Designing a nanobody against the flavoprotein NrdI

The target was the flavoprotein NrdI from Lactobacillales: MTTLRILYTSISGNTKEFVESLQAYAAKEHKIDTDLPLIDLTEISDVTPDHEETTPYFAFVPTYLSSSNGIKNGDDELLTEALGEYISYKDNRKFCLGVIGSGDPLYEDQYVLTARQYSEKFGFPVLADYEQGGNDKDVARIYLTLRSAAEKQSK

The starting nanobody, numbered sequentially along its chain, was: QVQLQESGGGLVAAGGSLRLSCAASGNIFDKLYFGWYRQAPGKERELVASIGRHGFSTYADSVKGRFTISRDNAKNTVYLAMASLKPEDTAVYYCAARNAGGIFRFSVNPGAYPYWGQGTQVTVSS

Predicted complex (target, then binder):
Amino acid sequence: MTTLRILYTSISGNTKEFVESLQAYAAKEHKIDTDLPLIDLTEISDVTPDHEETTPYFAFVPTYLSSSNGIKNGDDELLTEALGEYISYKDNRKFCLGVIGSGDPLYEDQYVLTARQYSEKFGFPVLADYEQGGNDKDVARIYLTLRSAAEKQSK
Amino acid sequence: QVQLQESGGGLVAAGGSLRLSCAASGNIFDKLYFGWYRQAPGKERELVASIGRHGFSTYADSVKGRFTISRDNAKNTVYLAMASLKPEDTAVYYCAARNAGGIFRFSVNPGAYPYWGQGTQVTVSS
Repeated sequence: MTTLRILYTSISGNTKEFVESLQAYAAKEHKIDTDLPLIDLTEISDVTPDHEETTPYFAFVPTYLSSSNGIKNGDDELLTEALGEYISYKDNRKFCLGVIGSGDPLYEDQYVLTARQYSEKFGFPVLADYEQGGNDKDVARIYLTLRSAAEKQSK
Repeated sequence: QVQLQESGGGLVAAGGSLRLSCAASGNIFDKLYFGWYRQAPGKERELVASIGRHGFSTYADSVKGRFTISRDNAKNTVYLAMASLKPEDTAVYYCAARNAGGIFRFSVNPGAYPYWGQGTQVTVSS
């Protein structure tokens, strides 16, 4: 696989920044060794048309928690509905190799809750996680994780 | 314009089951997102479950594992299967619908939903 495909949703911009850092990292690695894959990014939002996926991809989701006191004074929870609906469309879920989640360790048992919910709902694994916006070590680690998962699928 | 009609409510003993139905009129059912809300006396209306066009669903923690939301696009109907009912589930249950998109697209806020049914009473006796 010469290109790793990432479908992601971003609420605060942190996920978008992380996957863009991943893409830049992949481009640098590819210049050194052309056998190392590039990364193709697609943001899924409420304006994204339904499309049938026919090639493997990875899903990146943030965790965005509502207040434990319900919807705190009317605040709305911003969720990953668009990506979840996209993955639910036709056979799209069978091409997802796994989900990568971000979280805040201060939320303890709700850490990366959205990614864990996707894994339970759709049946694909949580492949990796990172805290908040991630760092350079997270980028390198997760690139290797995605490569490993893609190589397993192609066997 | 969408019109929603709930049915299937009633009196049931604790531990029992009910299945609520929400029939939707109009020719845009397959483009709508649906939610079931409930309101107990003296309480605010709360989201129980939601379902998107392709079946992606969410649940309030209080009903997770006991309730199942589903939709049947051929019958233009949304269902709420309720099992292991408790007296605390006693409420008027409302079906609500909205279009996809907007900043409230996965919101628990009832203001995100422009279309509402009249409600159906569920009473769970101890």

All structures and effects on binding described here were computed, and none was tested by experiment.

The first mutant combined His54→Asn/Phe56→Thr in the binder's CDR2 loop with Gly101→Tyr in CDR3. The starting design had no reliable placement on the target, so the old residues had no assignable partners. The prediction was a worse binder. The mutant could not be placed either, leaving the loss unexplained, and the starting design remained the current lead.

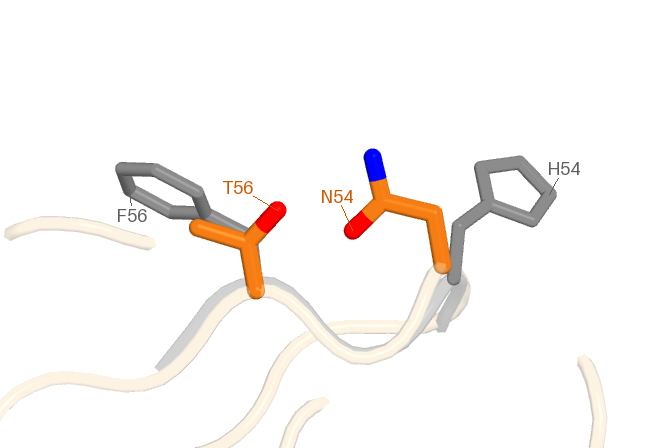
His54→Asn/Phe56→Thr, with the old binder laid onto the new pose, old side chains gray and new ones orange; target residues, elsewhere blue, are too distant to draw. These views use one predicted model apiece and draw its polar contacts as dashes; only those that persist from model to model count as bonds in the text.

Gly102→Met/Ile103→Val changed two CDR3 residues, also without known partners. Predicted affinity was essentially unaltered. Met102 grazed target Asp46 and Val103 grazed target Leu79, probably too lightly to matter, and neither was kept.

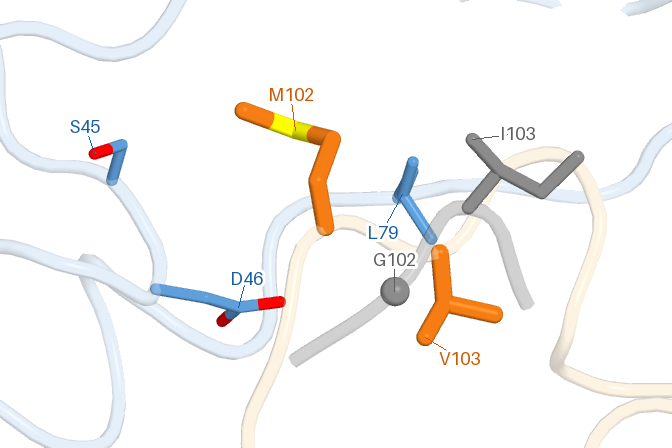
Gly102→Met/Ile103→Val, with target Ser45, Asp46 and Leu79.

Ala100→Pro/Ser107→Ile, again at CDR3 positions with no defined contacts, left the modeled hold on the target tighter. A credible pose emerged, with Ile107 against target Leu78 and Pro100 lacking a steady partner. Isoleucine may have supplied a hydrophobic anchor while proline stiffened the loop, but their effects were not separated. This mutant became the current lead.

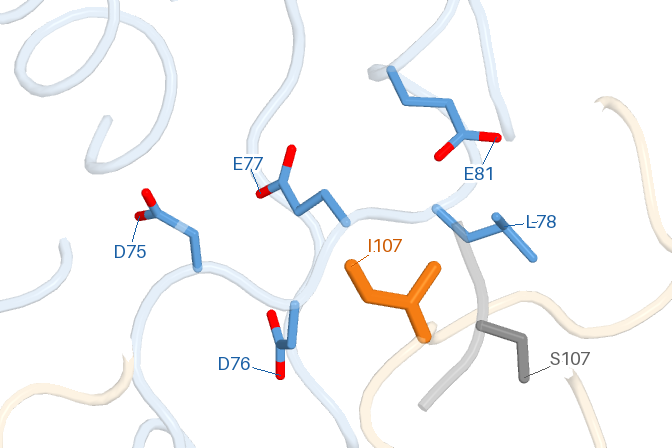
Ser107→Ile, with target Asp76, Leu78 and Glu81.

The Ser57→Thr/Val108→Ser mutant was built from this lead, in which the Ser57 backbone hydrogen-bonded to target Lys121 and Val108 rested on target Asp76. It was predicted to bind about as strongly. Thr57 kept the backbone bond, and Ser108 hydrogen-bonded to target Asp76 through both backbone and side chain. Exchanging packing for polar bonds seemed an even trade, and the lead was unchanged.

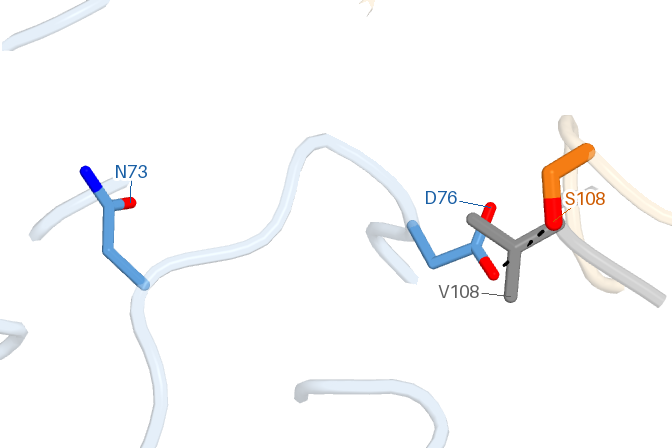
Val108→Ser, with target Asn73 and Asp76.

Tyr33→Phe/Ile107→Thr altered a CDR1 tyrosine lying against target Glu81 and Glu85, and the isoleucine on target Leu78. The model gave a worse binder, which was dropped. Its pose was uncertain. Either losing a hydroxyl near the acids or placing a smaller, more polar group beside the leucine could have been responsible.

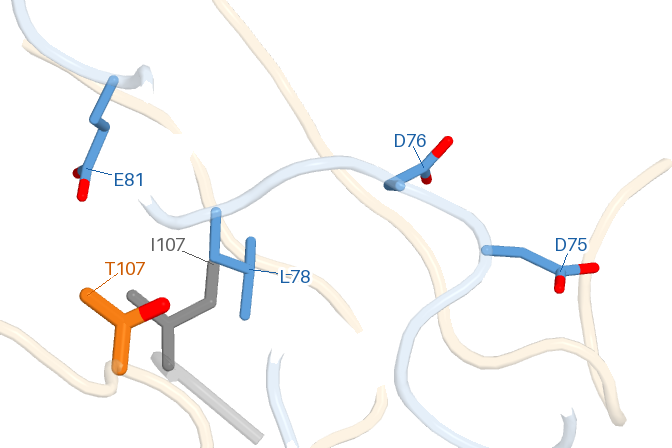
Ile107→Thr, with target Asp76, Leu78 and Glu81.

Arg98→Phe/Phe104→Ile/Phe106→Asp replaced a CDR3 arginine salt-bridged to target Glu81 and phenylalanines that brushed target Leu78 and Asp76, respectively. Computed affinity was severely compromised, and the lead stood. No dependable pose remained. Removing a positive charge and adding a negative one plausibly suited this acidic surface poorly, although the lost aromatic rings may also have mattered.

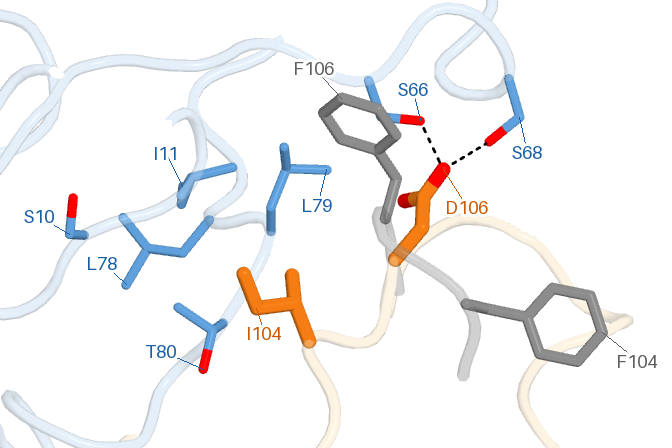
Phe104→Ile/Phe106→Asp, with target Ile11, Leu78, Leu79 and Thr80.

Arg53→Ser/Ile107→Gln came next. Arg53 in CDR2 had formed a salt bridge with target Asp50 and a backbone hydrogen bond to target Glu85, while Ile107 sat on target Leu78. The replacements left the predicted hold far looser and were discarded. The binder lost its defined placement, perhaps because a charge pair and a hydrophobic contact went together.

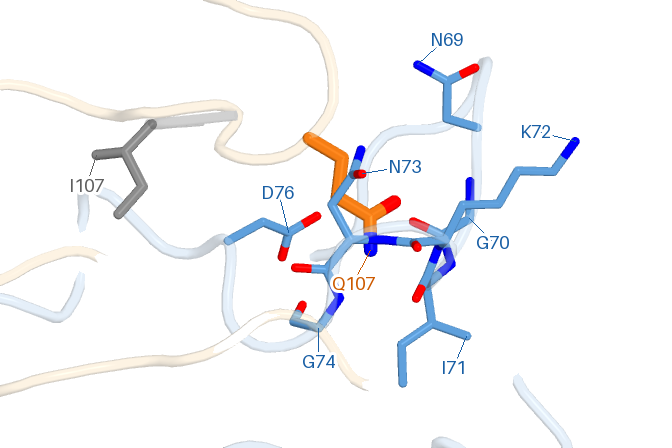
Ile107→Gln, laid onto the earlier design's pose, with target Asn69 through Gly74 and Asp76.

The His54→Arg/Tyr59→Asn mutant changed CDR2. His54 had nestled among target Asp50, Glu85, Ser88 and Tyr89, hydrogen-bonding to the aspartate and, through its backbone, to the glutamate; Tyr59 only skimmed target Asn73. The mutant was computed to be much the weaker binder and was set aside. It had no trustworthy pose. Despite the nearby acids, long, flexible arginine probably could not reproduce the compact ring's fit, though Asn59 may have contributed.

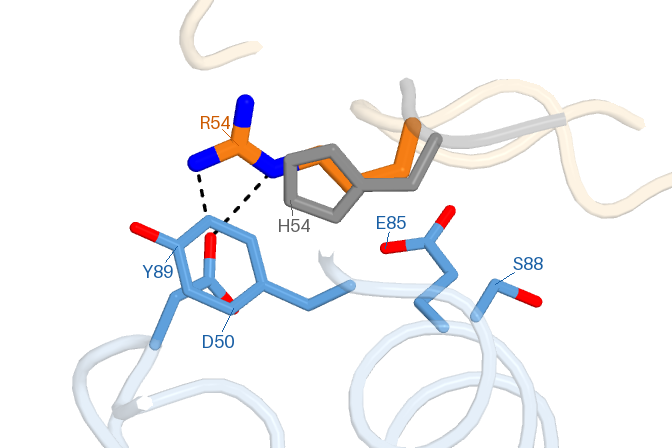
His54→Arg, with target Asp50, Glu85, Ser88 and Tyr89.

Phe56→Asn/Gly101→His removed a ring seated among the target's helical residues Gly84, Glu85, Tyr118, Lys121 and Phe122 and its loop residue Glu81, along with a glycine lightly touching target Asp46. The prediction was a far worse binder, and the lead stayed. The pose was unresolved. Small, polar asparagine would be expected to fill that partly aromatic pocket badly, and histidine may have crowded CDR3.

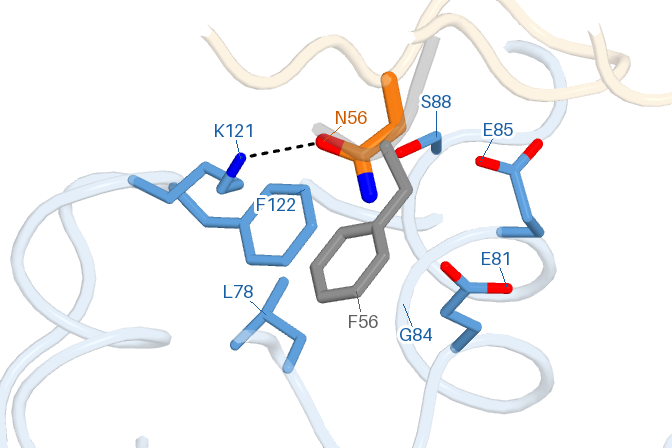
Phe56→Asn, with target Gly84, Glu85, Lys121 and Phe122.

Phe56→Glu/Ser57→Asp put acids in place of the same ring and of the serine whose backbone bonded to target Lys121. Modeled affinity was heavily compromised, and the pair was rejected. Again no pose was convincing. Glutamate at the ring's site would sacrifice aromatic packing and face target Glu81 and Glu85, a likely source of repulsion.

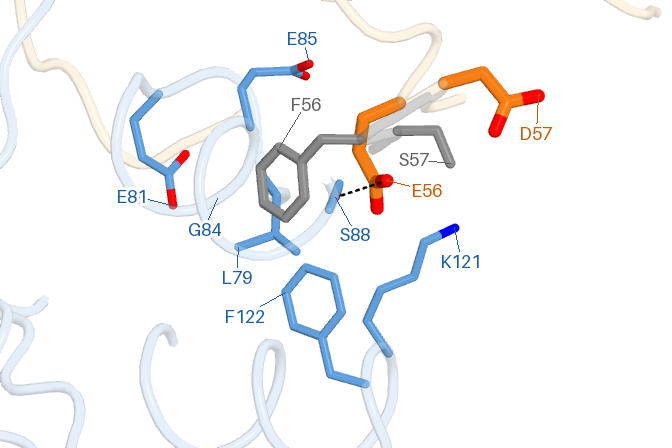
Phe56→Glu/Ser57→Asp, with target Glu81, Glu85, Lys121 and Phe122.

Thr58→Leu/Ile103→Pro/Arg105→Lys involved two residues without steady contacts and an arginine that skimmed the target loop from Asp76 to Leu79. It left the predicted hold tighter and became the current lead. The pose shifted: Leu58 lay against target Leu79 and Lys105 against target Ile11, while Pro103 had no lasting partner. Binder Ser50 gained a hydrogen bond to target Glu81, and target Asp46 gained a salt bridge from binder Arg98 and packing from binder Pro100. The benefit may have come from this broader reseating, with no single replacement shown to cause it.

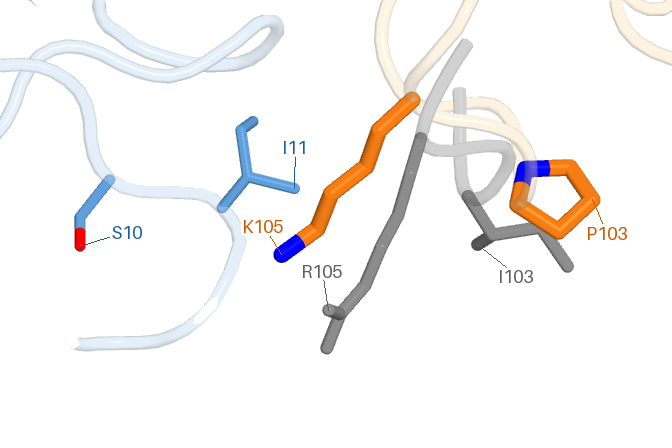
Ile103→Pro/Arg105→Lys, with the old binder laid onto the new pose, and target Ser10 and Ile11.

The Phe106→Tyr/Val108→Met mutant started from the new arrangement, where Phe106 sat among target Ile11, Tyr64, Leu78 and Thr80, and Val108 on target Leu79. It was the weaker binder in the model and was not kept. The pose moved, leaving Tyr106 on target Glu77 and Met108 scarcely reaching target Asp76, and the newly gained contacts of binder Ser50, Arg98 and Pro100 disappeared. The largely hydrophobic patch apparently accommodated the added hydroxyl or the longer side chain poorly.

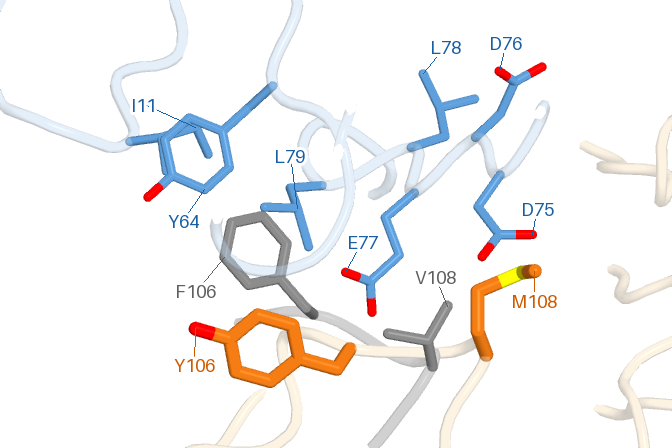
Phe106→Tyr/Val108→Met, with target Ile11, Tyr64 and Asp75 through Leu79.

Asn99→Leu/Pro114→Asp changed two CDR3 residues that made no steady contact with the target. The result was a better predicted binder, which became the current lead. Neither new residue engaged the target consistently, so direct contacts did not explain the gain.

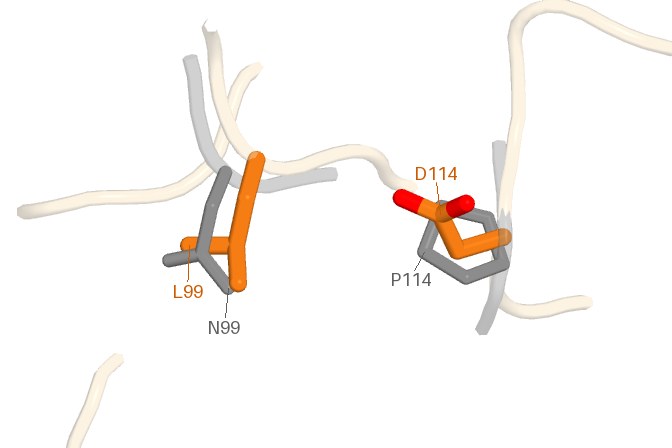
Asn99→Leu/Pro114→Asp, with no target residue close enough to draw.

Ile28→Thr/Lys31→Ile changed two CDR1 residues that likewise lacked stable partners. Predicted affinity was greatly compromised, and both replacements were dropped. The new residues found no partners either, yet binder Ser50 and Arg98 lost their bonds to target Glu81, and binder Pro100 left target Asp46. An indirect effect on loop shape was one possible cause.

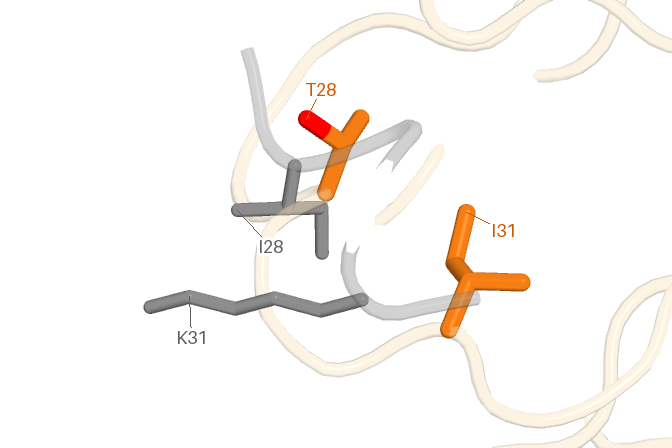
Ile28→Thr/Lys31→Ile, with no target residue near enough to show.

Gly52→Thr/Gly55→Tyr added side chains to CDR2, where both glycines had brushed target Glu85 and Gly52 also target Glu81. This left the computed hold looser, so the lead remained. Thr52 pressed against both glutamates and hydrogen-bonded to target Glu85, which Tyr55 only grazed, and binder Phe104 reached target Thr80. However, binder Phe56 lost its backbone bond to target Glu85, and binder Pro100 and Lys105 came away from target Asp46 and Ile11. The new contacts seemingly did not repay the disturbance.

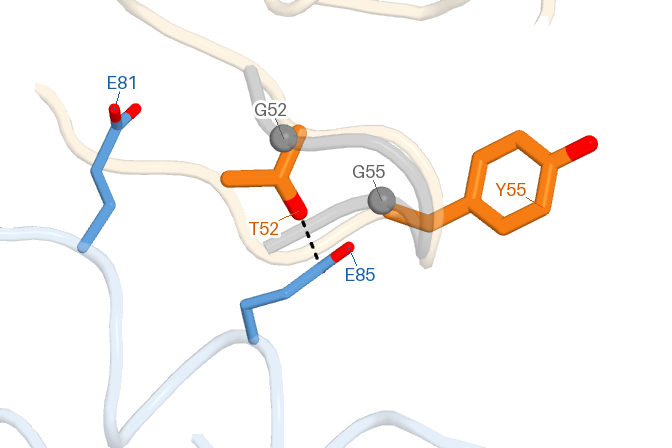
Gly52→Thr/Gly55→Tyr, with target Glu81 and Glu85.

The Gly55→Asn/Ser57→Asp mutant revisited the glycine beside target Glu85 and the serine backbone-bonded to target Lys121. It was predicted to be the stronger binder and became the current lead. Asn55 still only brushed the glutamate, whereas Asp57 kept the backbone bond and added a salt bridge to the lysine. That charge pair was the likelier source of the gain, though it was not isolated. It also suggested that the earlier Phe56→Glu/Ser57→Asp mutant had suffered mainly from its glutamate.

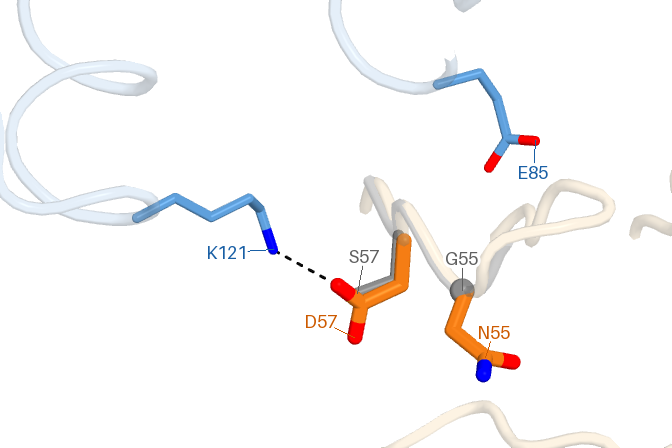
Gly55→Asn/Ser57→Asp, with target Glu85 and Lys121.

Ser50→Ile/Ile51→Leu/Phe56→Tyr altered the serine hydrogen-bonded to target Glu81, an isoleucine just reaching that acid, and the ring in the helical pocket. The model gave a far worse binder, which was discarded. It could not be reliably placed. Ile50 had no hydroxyl to bond with, and the added hydroxyl of Tyr56 may not have fitted the pocket.

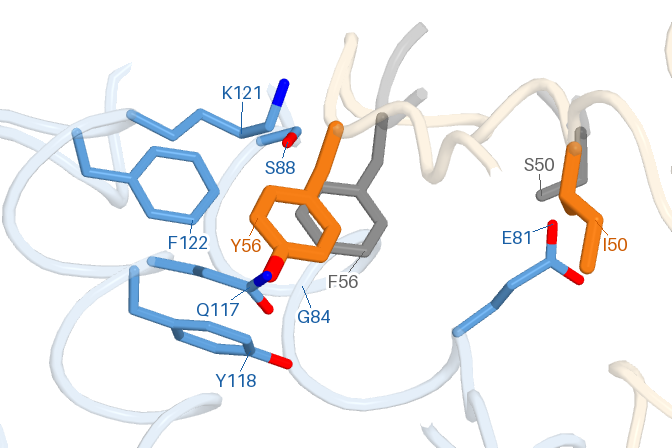
Ser50→Ile/Phe56→Tyr, laid onto the earlier design's pose, with target Glu81, Tyr118, Lys121 and Phe122.

Phe56→Ile/Leu58→Val put smaller residues in place of the pocket ring and the leucine resting on target Leu79. Expected affinity was sharply compromised, and the lead stood. In a shifted pose, Ile56 touched target Gly84, Glu85, Ser88 and Phe122 but no longer Glu81, Tyr118 or Lys121, while Val58 hardly reached target Leu79 and Thr80. Binder Tyr33, Ser50 and Arg98 all lost their contacts with target Glu81. The shorter, branched side chains probably underfilled their sites.

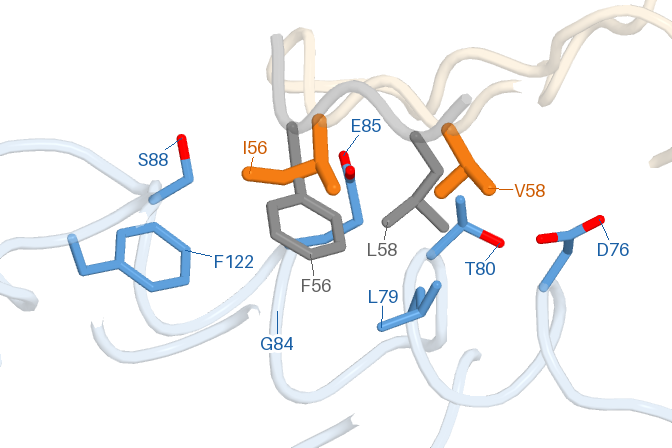
Phe56→Ile/Leu58→Val, with target Leu79, Thr80, Glu85, Ser88 and Phe122.

The best design overall carried Gly55→Asn/Ser57→Asp/Thr58→Leu in CDR2 and Asn99→Leu/Ala100→Pro/Ile103→Pro/Arg105→Lys/Ser107→Ile/Pro114→Asp in CDR3. It had a confidently modeled interface and was predicted to bind far better than the start.

Its sequence was: QVQLQESGGGLVAAGGSLRLSCAASGNIFDKLYFGWYRQAPGKERELVASIGRHNFDLYADSVKGRFTISRDNAKNTVYLAMASLKPEDTAVYYCAARLPGGPFKFIVNPGAYDYWGQGTQVTVSS

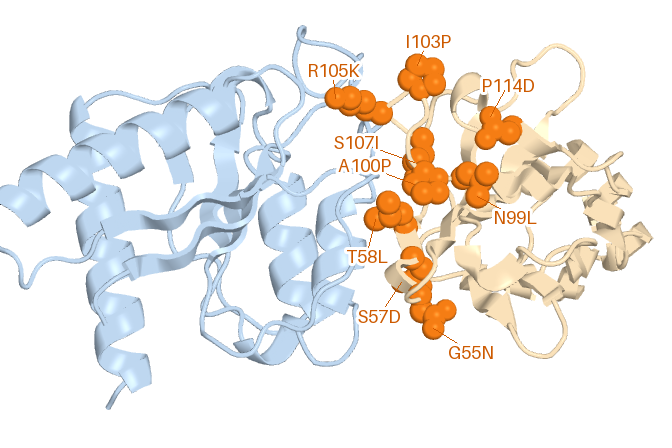
The final complex, with the target pale blue, the binder pale orange and side chains that differ from the start as orange spheres.

Taken together, the predictions favored a binder whose CDR2 fitted closely against the target's helices, with phenylalanine at 56 beside target Tyr118 and Phe122, and histidine at 54 between target Asp50 and Tyr89. Matched charges surrounded these rings: binder Arg53 with target Asp50, binder Arg98 with target Asp46 and Glu81, and binder Asp57 with target Lys121. Target Glu81 also took a hydrogen bond from the binder's small Ser50 and packing from its Tyr33, while binder Pro100 and the Gly101 backbone met target Asp46. The target patch around Ile11, Tyr64, Leu78 and Leu79 was best served by the binder's hydrophobic Leu58, Phe106, Ile107 and Val108, with Ile107 also bonding backbone to backbone with target Leu79.

The predictions disfavored mutants that replaced binder His54 or Phe56, removed Arg53 or Arg98, made position 106 or 107 more polar, or added bulk at 50 or 52. Changes outside the contact surface also mattered, with those at binder 99 and 114 favored and those at 28 and 31 strongly disfavored. Because every mutant combined replacements, these preferences for individual positions remained inferences.